# Reading an antibody interface on GrdX

On the bacterial protein GrdX, a helix of mixed polar and oily residues runs beside a few loops and part of another helix. This is the surface covered by the antibody Fv examined here.

Target sequence: MIEPLFIVTNNPMSKEKFEKDYEVIYIDGVAMEVLKKVRDFIHIGHKLLTHPLMGSVKPNETPYRTVCVSKEKLQGLDMQSLEFIENSIVTTEKFLKDFRTPNWSEKILLDFQLIDSDLIDHAIN

Starting Fv: VH: QVQLVQSGAEVKKPGSSVKVSCKASGGTSRTYVDSWVRQAPGQGLEYLGMIFSVYGGEKYNEKFKGRVTITADKSTSTAYMELSSLRSEDTAVYYCARTVFGVDEGHSKQYWGQGTMVTVSS VL: DVVMTQSPLSLPVTLGQPASISCRSSQSLLYINGNTNLYWFQQRPGQSPRRLIYKASNRDSGVPDRFSGSGSGTDFTLKISRVEAEDVGVYYCMQNLEGSMTFGQGTKLEIK

This is the structural model for those sequences.
Amino acid sequence: MIEPLFIVTNNPMSKEKFEKDYEVIYIDGVAMEVLKKVRDFIHIGHKLLTHPLMGSVKPNETPYRTVCVSKEKLQGLDMQSLEFIENSIVTTEKFLKDFRTPNWSEKILLDFQLIDSDLIDHAIN
Amino acid sequence: QVQLVQSGAEVKKPGSSVKVSCKASGGTSRTYVDSWVRQAPGQGLEYLGMIFSVYGGEKYNEKFKGRVTITADKSTSTAYMELSSLRSEDTAVYYCARTVFGVDEGHSKQYWGQGTMVTVSS
Amino acid sequence: DVVMTQSPLSLPVTLGQPASISCRSSQSLLYINGNTNLYWFQQRPGQSPRRLIYKASNRDSGVPDRFSGSGSGTDFTLKISRVEAEDVGVYYCMQNLEGSMTFGQGTKLEIK
């Protein structure tokens, strides 16, 4: 059992799947906005419980991110969390600059939603 | 490219305090952490604490909690480490180091100051 | 408190020969997503420390490829494939897990 957590996501499937059991902060926006919101939480004392770029799907290909953070605040900042989130943001920026995001069909977008939500489900259960 | 320049050597009496400065040049808009490490003559490295750039949050080695205070002044790009109630065993070279995140292909870069010798003697 | 233990503490080496330094932590340094919170530093005589290896096995920028790090969990190794004169100095392992930063005792590398 992982510690008490809340979830930050732009994935509607993750919202629906997890909101029954967890607090979910839903971002109606792009995946980069999820990462930046997670960074804001780290700066007020929360720590990462999952890697922001978890899985093998490239940051320019999937439009979705779901990240778990601790419900409890630390006294000060968790350096490992800060390092991971800053590096994840820079990596995502670089991929978006260097590669185009494909114009995916609705069916494929649903597949990305499923992959993203399943990765988190396996990490926390 | 970041350069860290520390204040000059100091000689202090037991029971007093010392404040070492660490001025950064070649600044960055990226997030960073300033860490403080000391080294007694002929001894290894010992962590004192750190300060984060965004919120000024600090973490301290529990061994020194209550005696060490780390601060920063954004307007002068200078970090400070103050050690109080000095003892002879606090004689050491004090280093500042800056870790800048997200610089080279998504990993950090680290820069070190030249060190500041603090001698505590009667 | 995570205790870092290095061996050997003194390492005389003939130029051109390999060198190996061990570091053991009192608890696992594994972090999220398989990352390992273990670092190696070099301090040449009269100089400030310099980070060589981050996350157990990744060389920092400008570090020669004769340096390599390995290990996981609690047991780590820094290797120098062929020691050169400029490698003289003290080597430290360090961990920074859960806001606690601790160094090993140091290994003094000397040319015999």

All structures and binding changes come from a model's predictions, not from measurements. Antibody residues are marked HC (heavy chain) or LC (light chain), unmarked residues belong to GrdX, and numbering is sequential along each chain. Every candidate is built on, and compared with, the baseline: the best design so far.

## 1. What does HC V54T/LC N96S do?

HC Val54 rests against His43, while LC Asn96 makes a backbone hydrogen bond with Gln80. Predicted binding is essentially unchanged, so the baseline stays. HC Thr54 finds no lasting partner, and LC Ser96 hydrogen-bonds to Gln80.

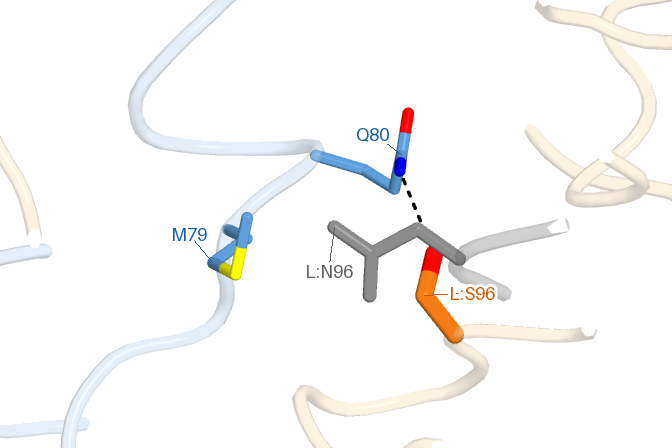
LC N96S near Met79 and Gln80, with the old side chain gray, the new one orange and target residues blue. Each close-up shows one of several predicted models, with close polar atoms joined by dashes; only those that persist from model to model count as bonds in the text.

## 2. How does HC G106S/LC I32M fare?

HC Gly106 has a backbone hydrogen bond to Asn87, and LC Ile32 nestles against Leu48, Leu49, Thr50, His51 and Phe84. By the model, this candidate is less likely to bind. Its placement on GrdX is uncertain, and either substitution could be responsible.

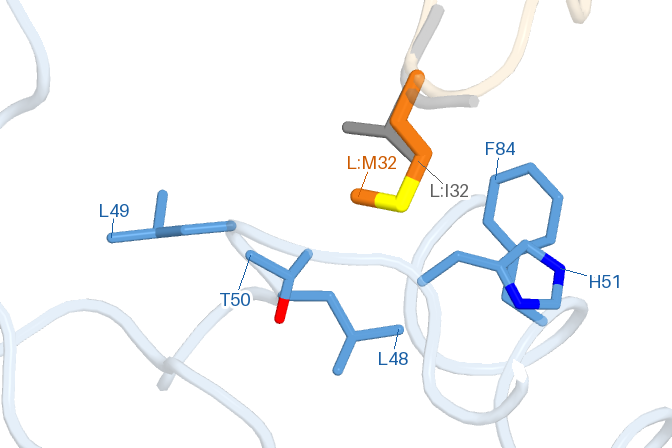
LC I32M beside Leu48, Leu49, Thr50, His51 and Phe84.

## 3. What happens with HC T31N?

HC Thr31, in CDR-H1, touches Leu82 and hydrogen-bonds to Glu86. Predicted binding falls sharply, and the model cannot place the antibody reliably. Threonine's compact shape may matter, since a different polar side chain does not suffice.

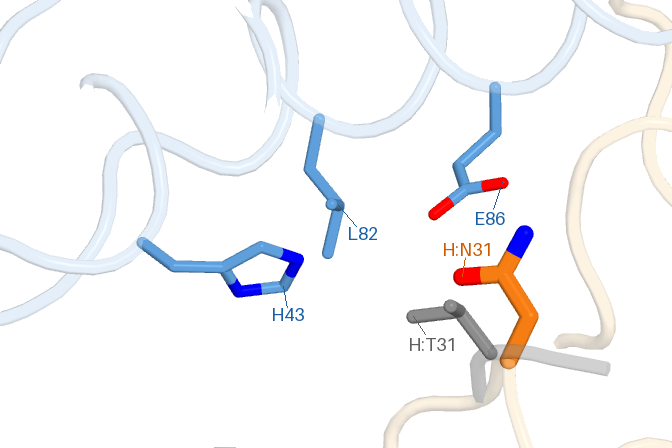
HC T31N laid onto the earlier design's pose, near His43, Leu82 and Glu86.

## 4. What is the effect of HC F52D?

HC Phe52, in CDR-H2, lies against Leu77 and Leu82. Predicted binding is improved, and this becomes the baseline. HC Asp52 keeps only the Leu77 contact. Elsewhere, HC Met50 reaches Leu77, LC Glu98 meets Leu74 and HC Ser108 gains a backbone hydrogen bond to Glu83, while HC Gly106 loses its bond to Asn87. Removing the bulky ring may let the loops settle differently.

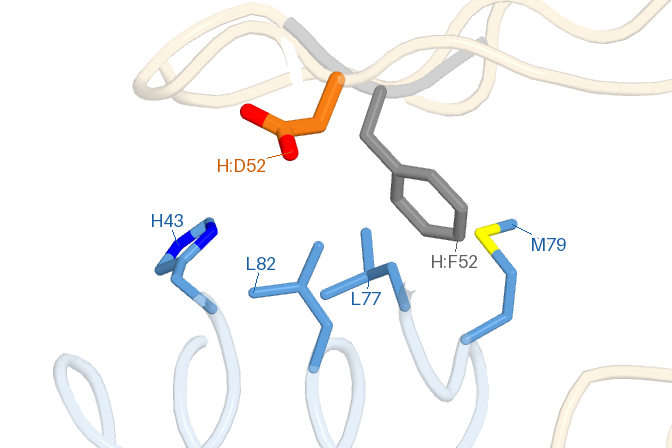
HC F52D among His43, Leu77, Met79 and Leu82.

## 5. How does HC T31Y compare?

In this baseline, HC Thr31 touches Glu86 and hydrogen-bonds to it. The model finds the tyrosine candidate far less likely to bind and offers no dependable pose. Both asparagine and tyrosine are larger than threonine, which suggests limited room.

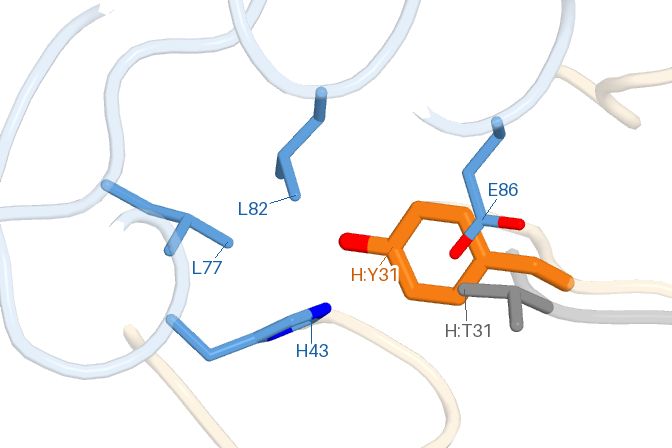
HC T31Y with His43, Leu77, Leu82 and Glu86.

## 6. What follows from HC V103T?

HC Val103, in CDR-H3, has no consistent contact with GrdX. Predicted binding improves greatly, and the substitution is carried forward. HC Thr103 only grazes Val90, while HC Lys59 picks up Gln75 and HC Glu105 leaves Lys94. These contacts do not explain the size of the gain, though swapping a methyl for a hydroxyl might suit a position open to water.

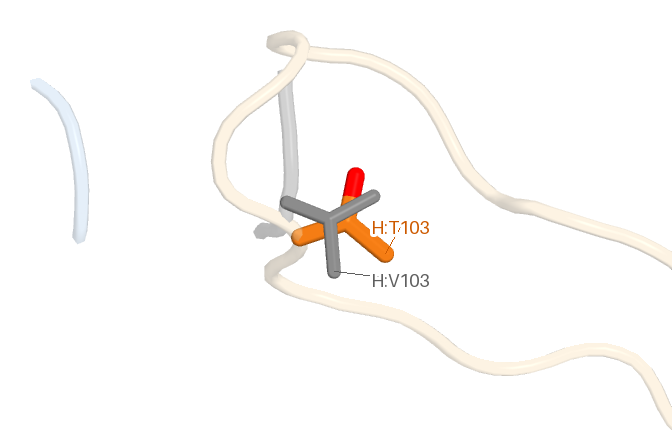
HC V103T, with no target residue close enough to draw.

## 7. What does LC N37H change?

LC Asn37, in CDR-L1, sits against Gln80. With histidine, predicted binding is reduced. The Gln80 contact survives and the heavy chain adds contacts, but LC Asn33 loses His51. The larger ring may nudge CDR-L1 out of position.

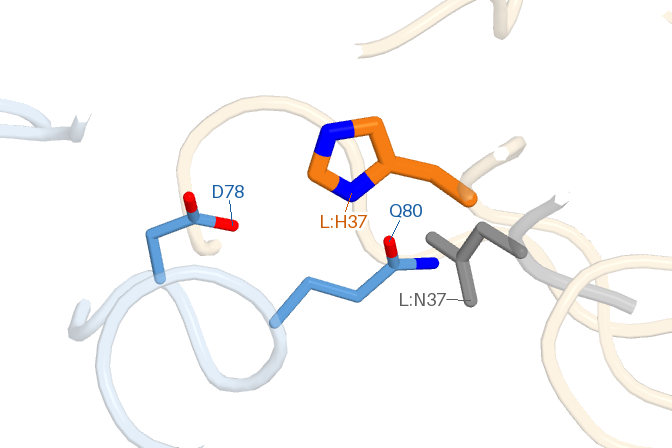
LC N37H near Asp78 and Gln80.

## 8. And what about LC N37P?

The same LC Asn37, resting on Gln80, now becomes proline. Predicted binding stays about level, and the baseline keeps asparagine. LC Pro37 still touches Gln80, although LC Lys55 leaves Phe84. Compactness may count for more than polarity here.

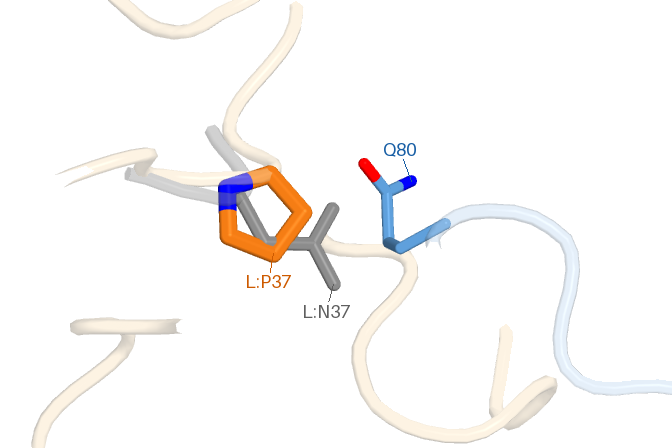
LC N37P next to Gln80.

## 9. How does HC G102H play out?

HC Gly102, in CDR-H3, just brushes Glu86 and Val90. Modelled binding drops steeply. HC His102 hydrogen-bonds to Glu86 and presses on Val90, while HC Lys59 loses a hydrogen bond to the Gln75 backbone. The loop may need glycine's small size or flexibility more than added contacts.

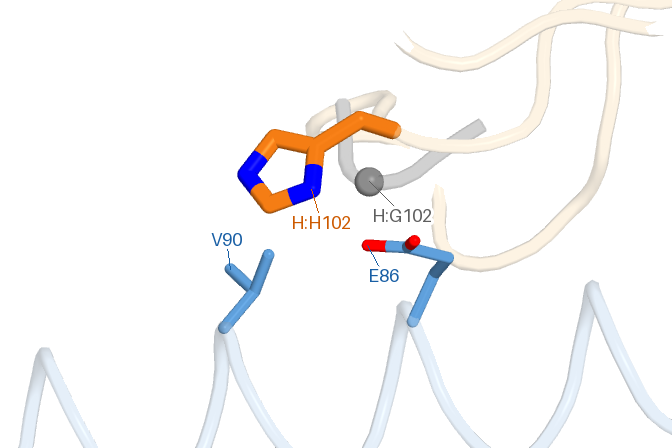
HC G102H beside Glu86 and Val90.

## 10. What comes of HC S108H?

HC Ser108, in CDR-H3, hydrogen-bonds to Glu83 through both backbone and side chain. The candidate is predicted to be less likely to bind. Histidine preserves that bonding, but LC Lys55 trades Phe84 for a salt bridge with Glu83, and HC Lys59 loses its bond to Gln75. The extra bulk may disturb the surrounding fit.

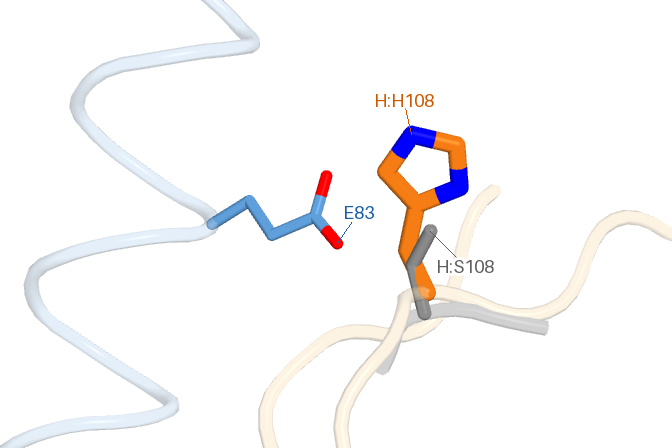
HC S108H next to Glu83.

## 11. Where does HC S108I land?

Isoleucine now replaces HC Ser108, the hydrogen-bonding partner of Glu83. Predicted binding is greatly reduced. HC Ile108 touches Glu83 without hydrogen bonds, and LC Lys55 again switches from Phe84 to Glu83. Adding bulk while also removing polar bonds plausibly costs more than bulk alone.

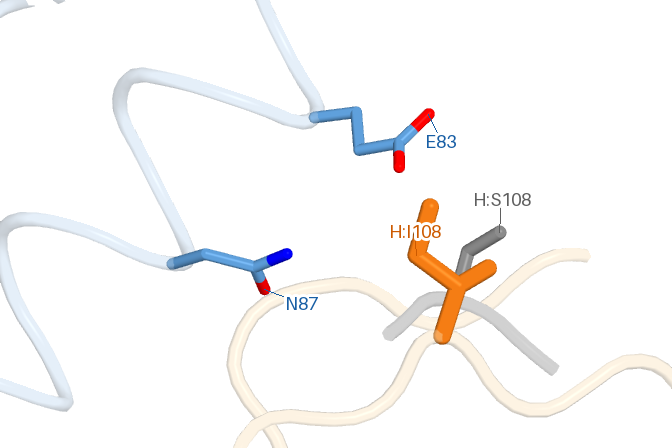
HC S108I near Glu83 and Asn87.

## 12. What does HC G102A do?

This substitution adds a methyl where HC Gly102 skims Glu86 and Val90. Predicted binding declines. HC Ala102 leans on Glu86, and HC Thr31 shifts its packing from Leu82 to Glu86. Together with histidine's larger penalty, this suggests that even a small side chain crowds the site.

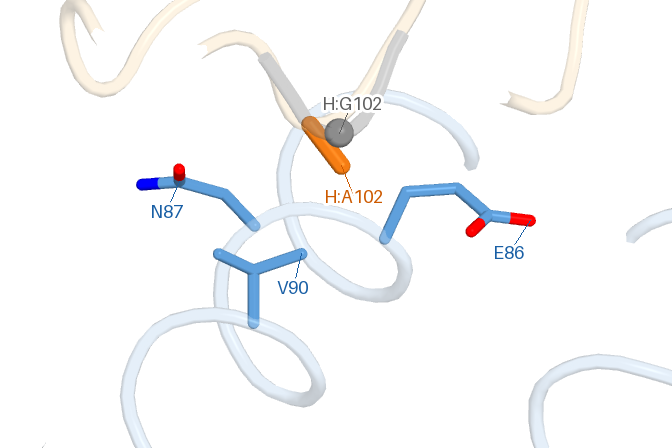
HC G102A with Glu86, Asn87 and Val90.

## 13. How does LC Y31S fare?

LC Tyr31, in CDR-L1, hydrogen-bonds to Asp78 and Ser81 and lies against Gln80 and Phe84. The model sees little difference in binding, so the baseline holds. LC Ser31 simply hydrogen-bonds to Gln80. Either that bond compensates, or tyrosine contributes less than its contacts imply.

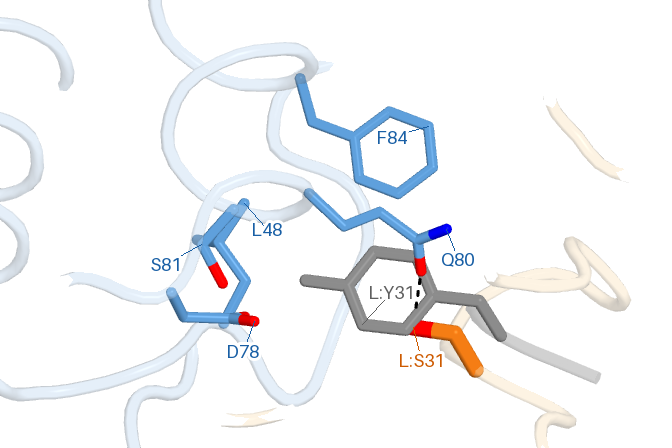
LC Y31S among Leu48, Asp78, Gln80, Ser81 and Phe84.

## 14. What happens with LC I32Y?

LC Ile32, in CDR-L1, covers Phe84 and the loop from Leu48 to His51. Tyrosine lowers predicted binding. It hydrogen-bonds to the Thr50 backbone but gives up His51 and Phe84, and LC Asn37 loses Gln80. A branched aliphatic side chain seems to bridge loop and helix better than a long, flat ring.

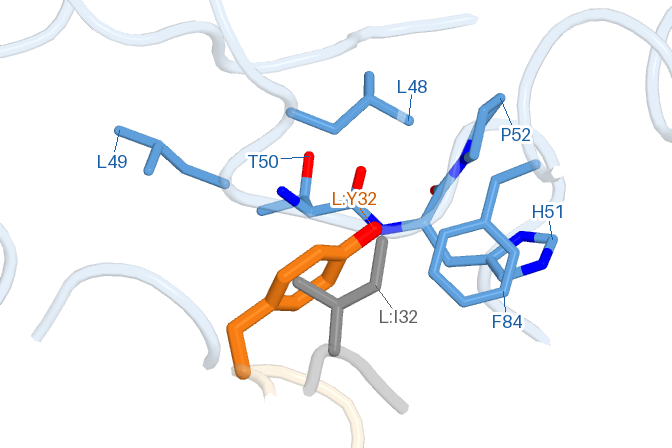
LC I32Y beside the Leu48 to Pro52 stretch and Phe84.

## 15. What is the effect of HC M50N/E58T?

In CDR-H2, HC Met50 contacts Leu77 and HC Glu58 lightly touches Gly76. Predicted binding is improved, and both substitutions join the baseline. HC Asn50 grazes Met79, while HC Thr58 brushes Gln75 and Gly76. Such faint contacts leave the gain unexplained, and neither substitution can be credited alone.

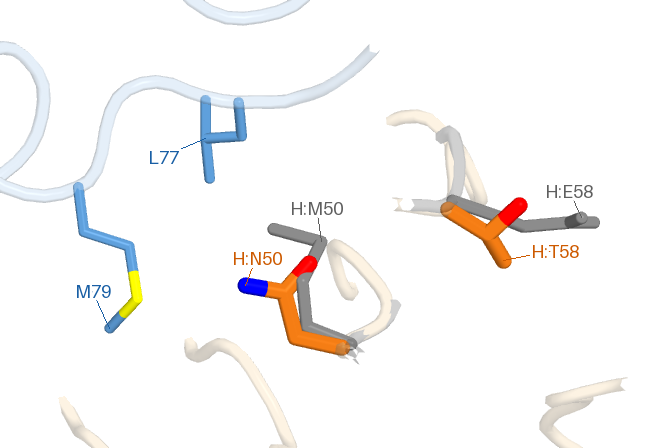
HC M50N/E58T near Leu77 and Met79.

## What GrdX wants from a binder

The best design is candidate 15, which carries HC M50N/F52D/E58T/V103T and is, by the model, far more likely to bind than the start.

Final Fv: VH: QVQLVQSGAEVKKPGSSVKVSCKASGGTSRTYVDSWVRQAPGQGLEYLGNIDSVYGGTKYNEKFKGRVTITADKSTSTAYMELSSLRSEDTAVYYCARTVFGTDEGHSKQYWGQGTMVTVSS VL: DVVMTQSPLSLPVTLGQPASISCRSSQSLLYINGNTNLYWFQQRPGQSPRRLIYKASNRDSGVPDRFSGSGSGTDFTLKISRVEAEDVGVYYCMQNLEGSMTFGQGTKLEIK

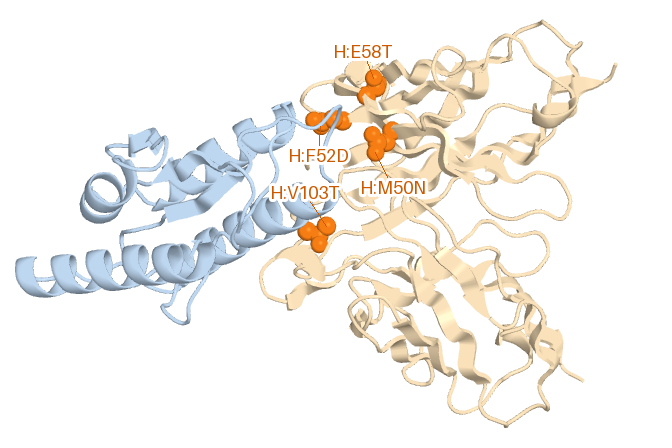
The final complex, with GrdX pale blue, the antibody pale orange and side chains that differ from the start as orange spheres.

The modelled interface centers on the helix beginning at Met79. HC Phe101, never varied here, spans Met79, Leu82, Glu83 and Glu86. Around it, the predictions favor small hydroxyl-bearing partners for the glutamates: HC Thr31 for Glu86 and HC Ser108 for Glu83. They also favor HC Gly102 close to the helix and hydrophobic, branched LC Ile32 between Phe84 and the Leu48 loop.

Polar residues are preferred elsewhere: HC Thr103, the HC Asn50/Thr58 pair, and HC Asp52, which hydrogen-bonds to His43 in the final model. LC positions 31 and 37 tolerate serine and proline, respectively. The predictions argue against added bulk at HC positions 31, 102 and 108 and aromatic rings at LC positions 32 and 37, even when the larger residue brings a new hydrogen bond.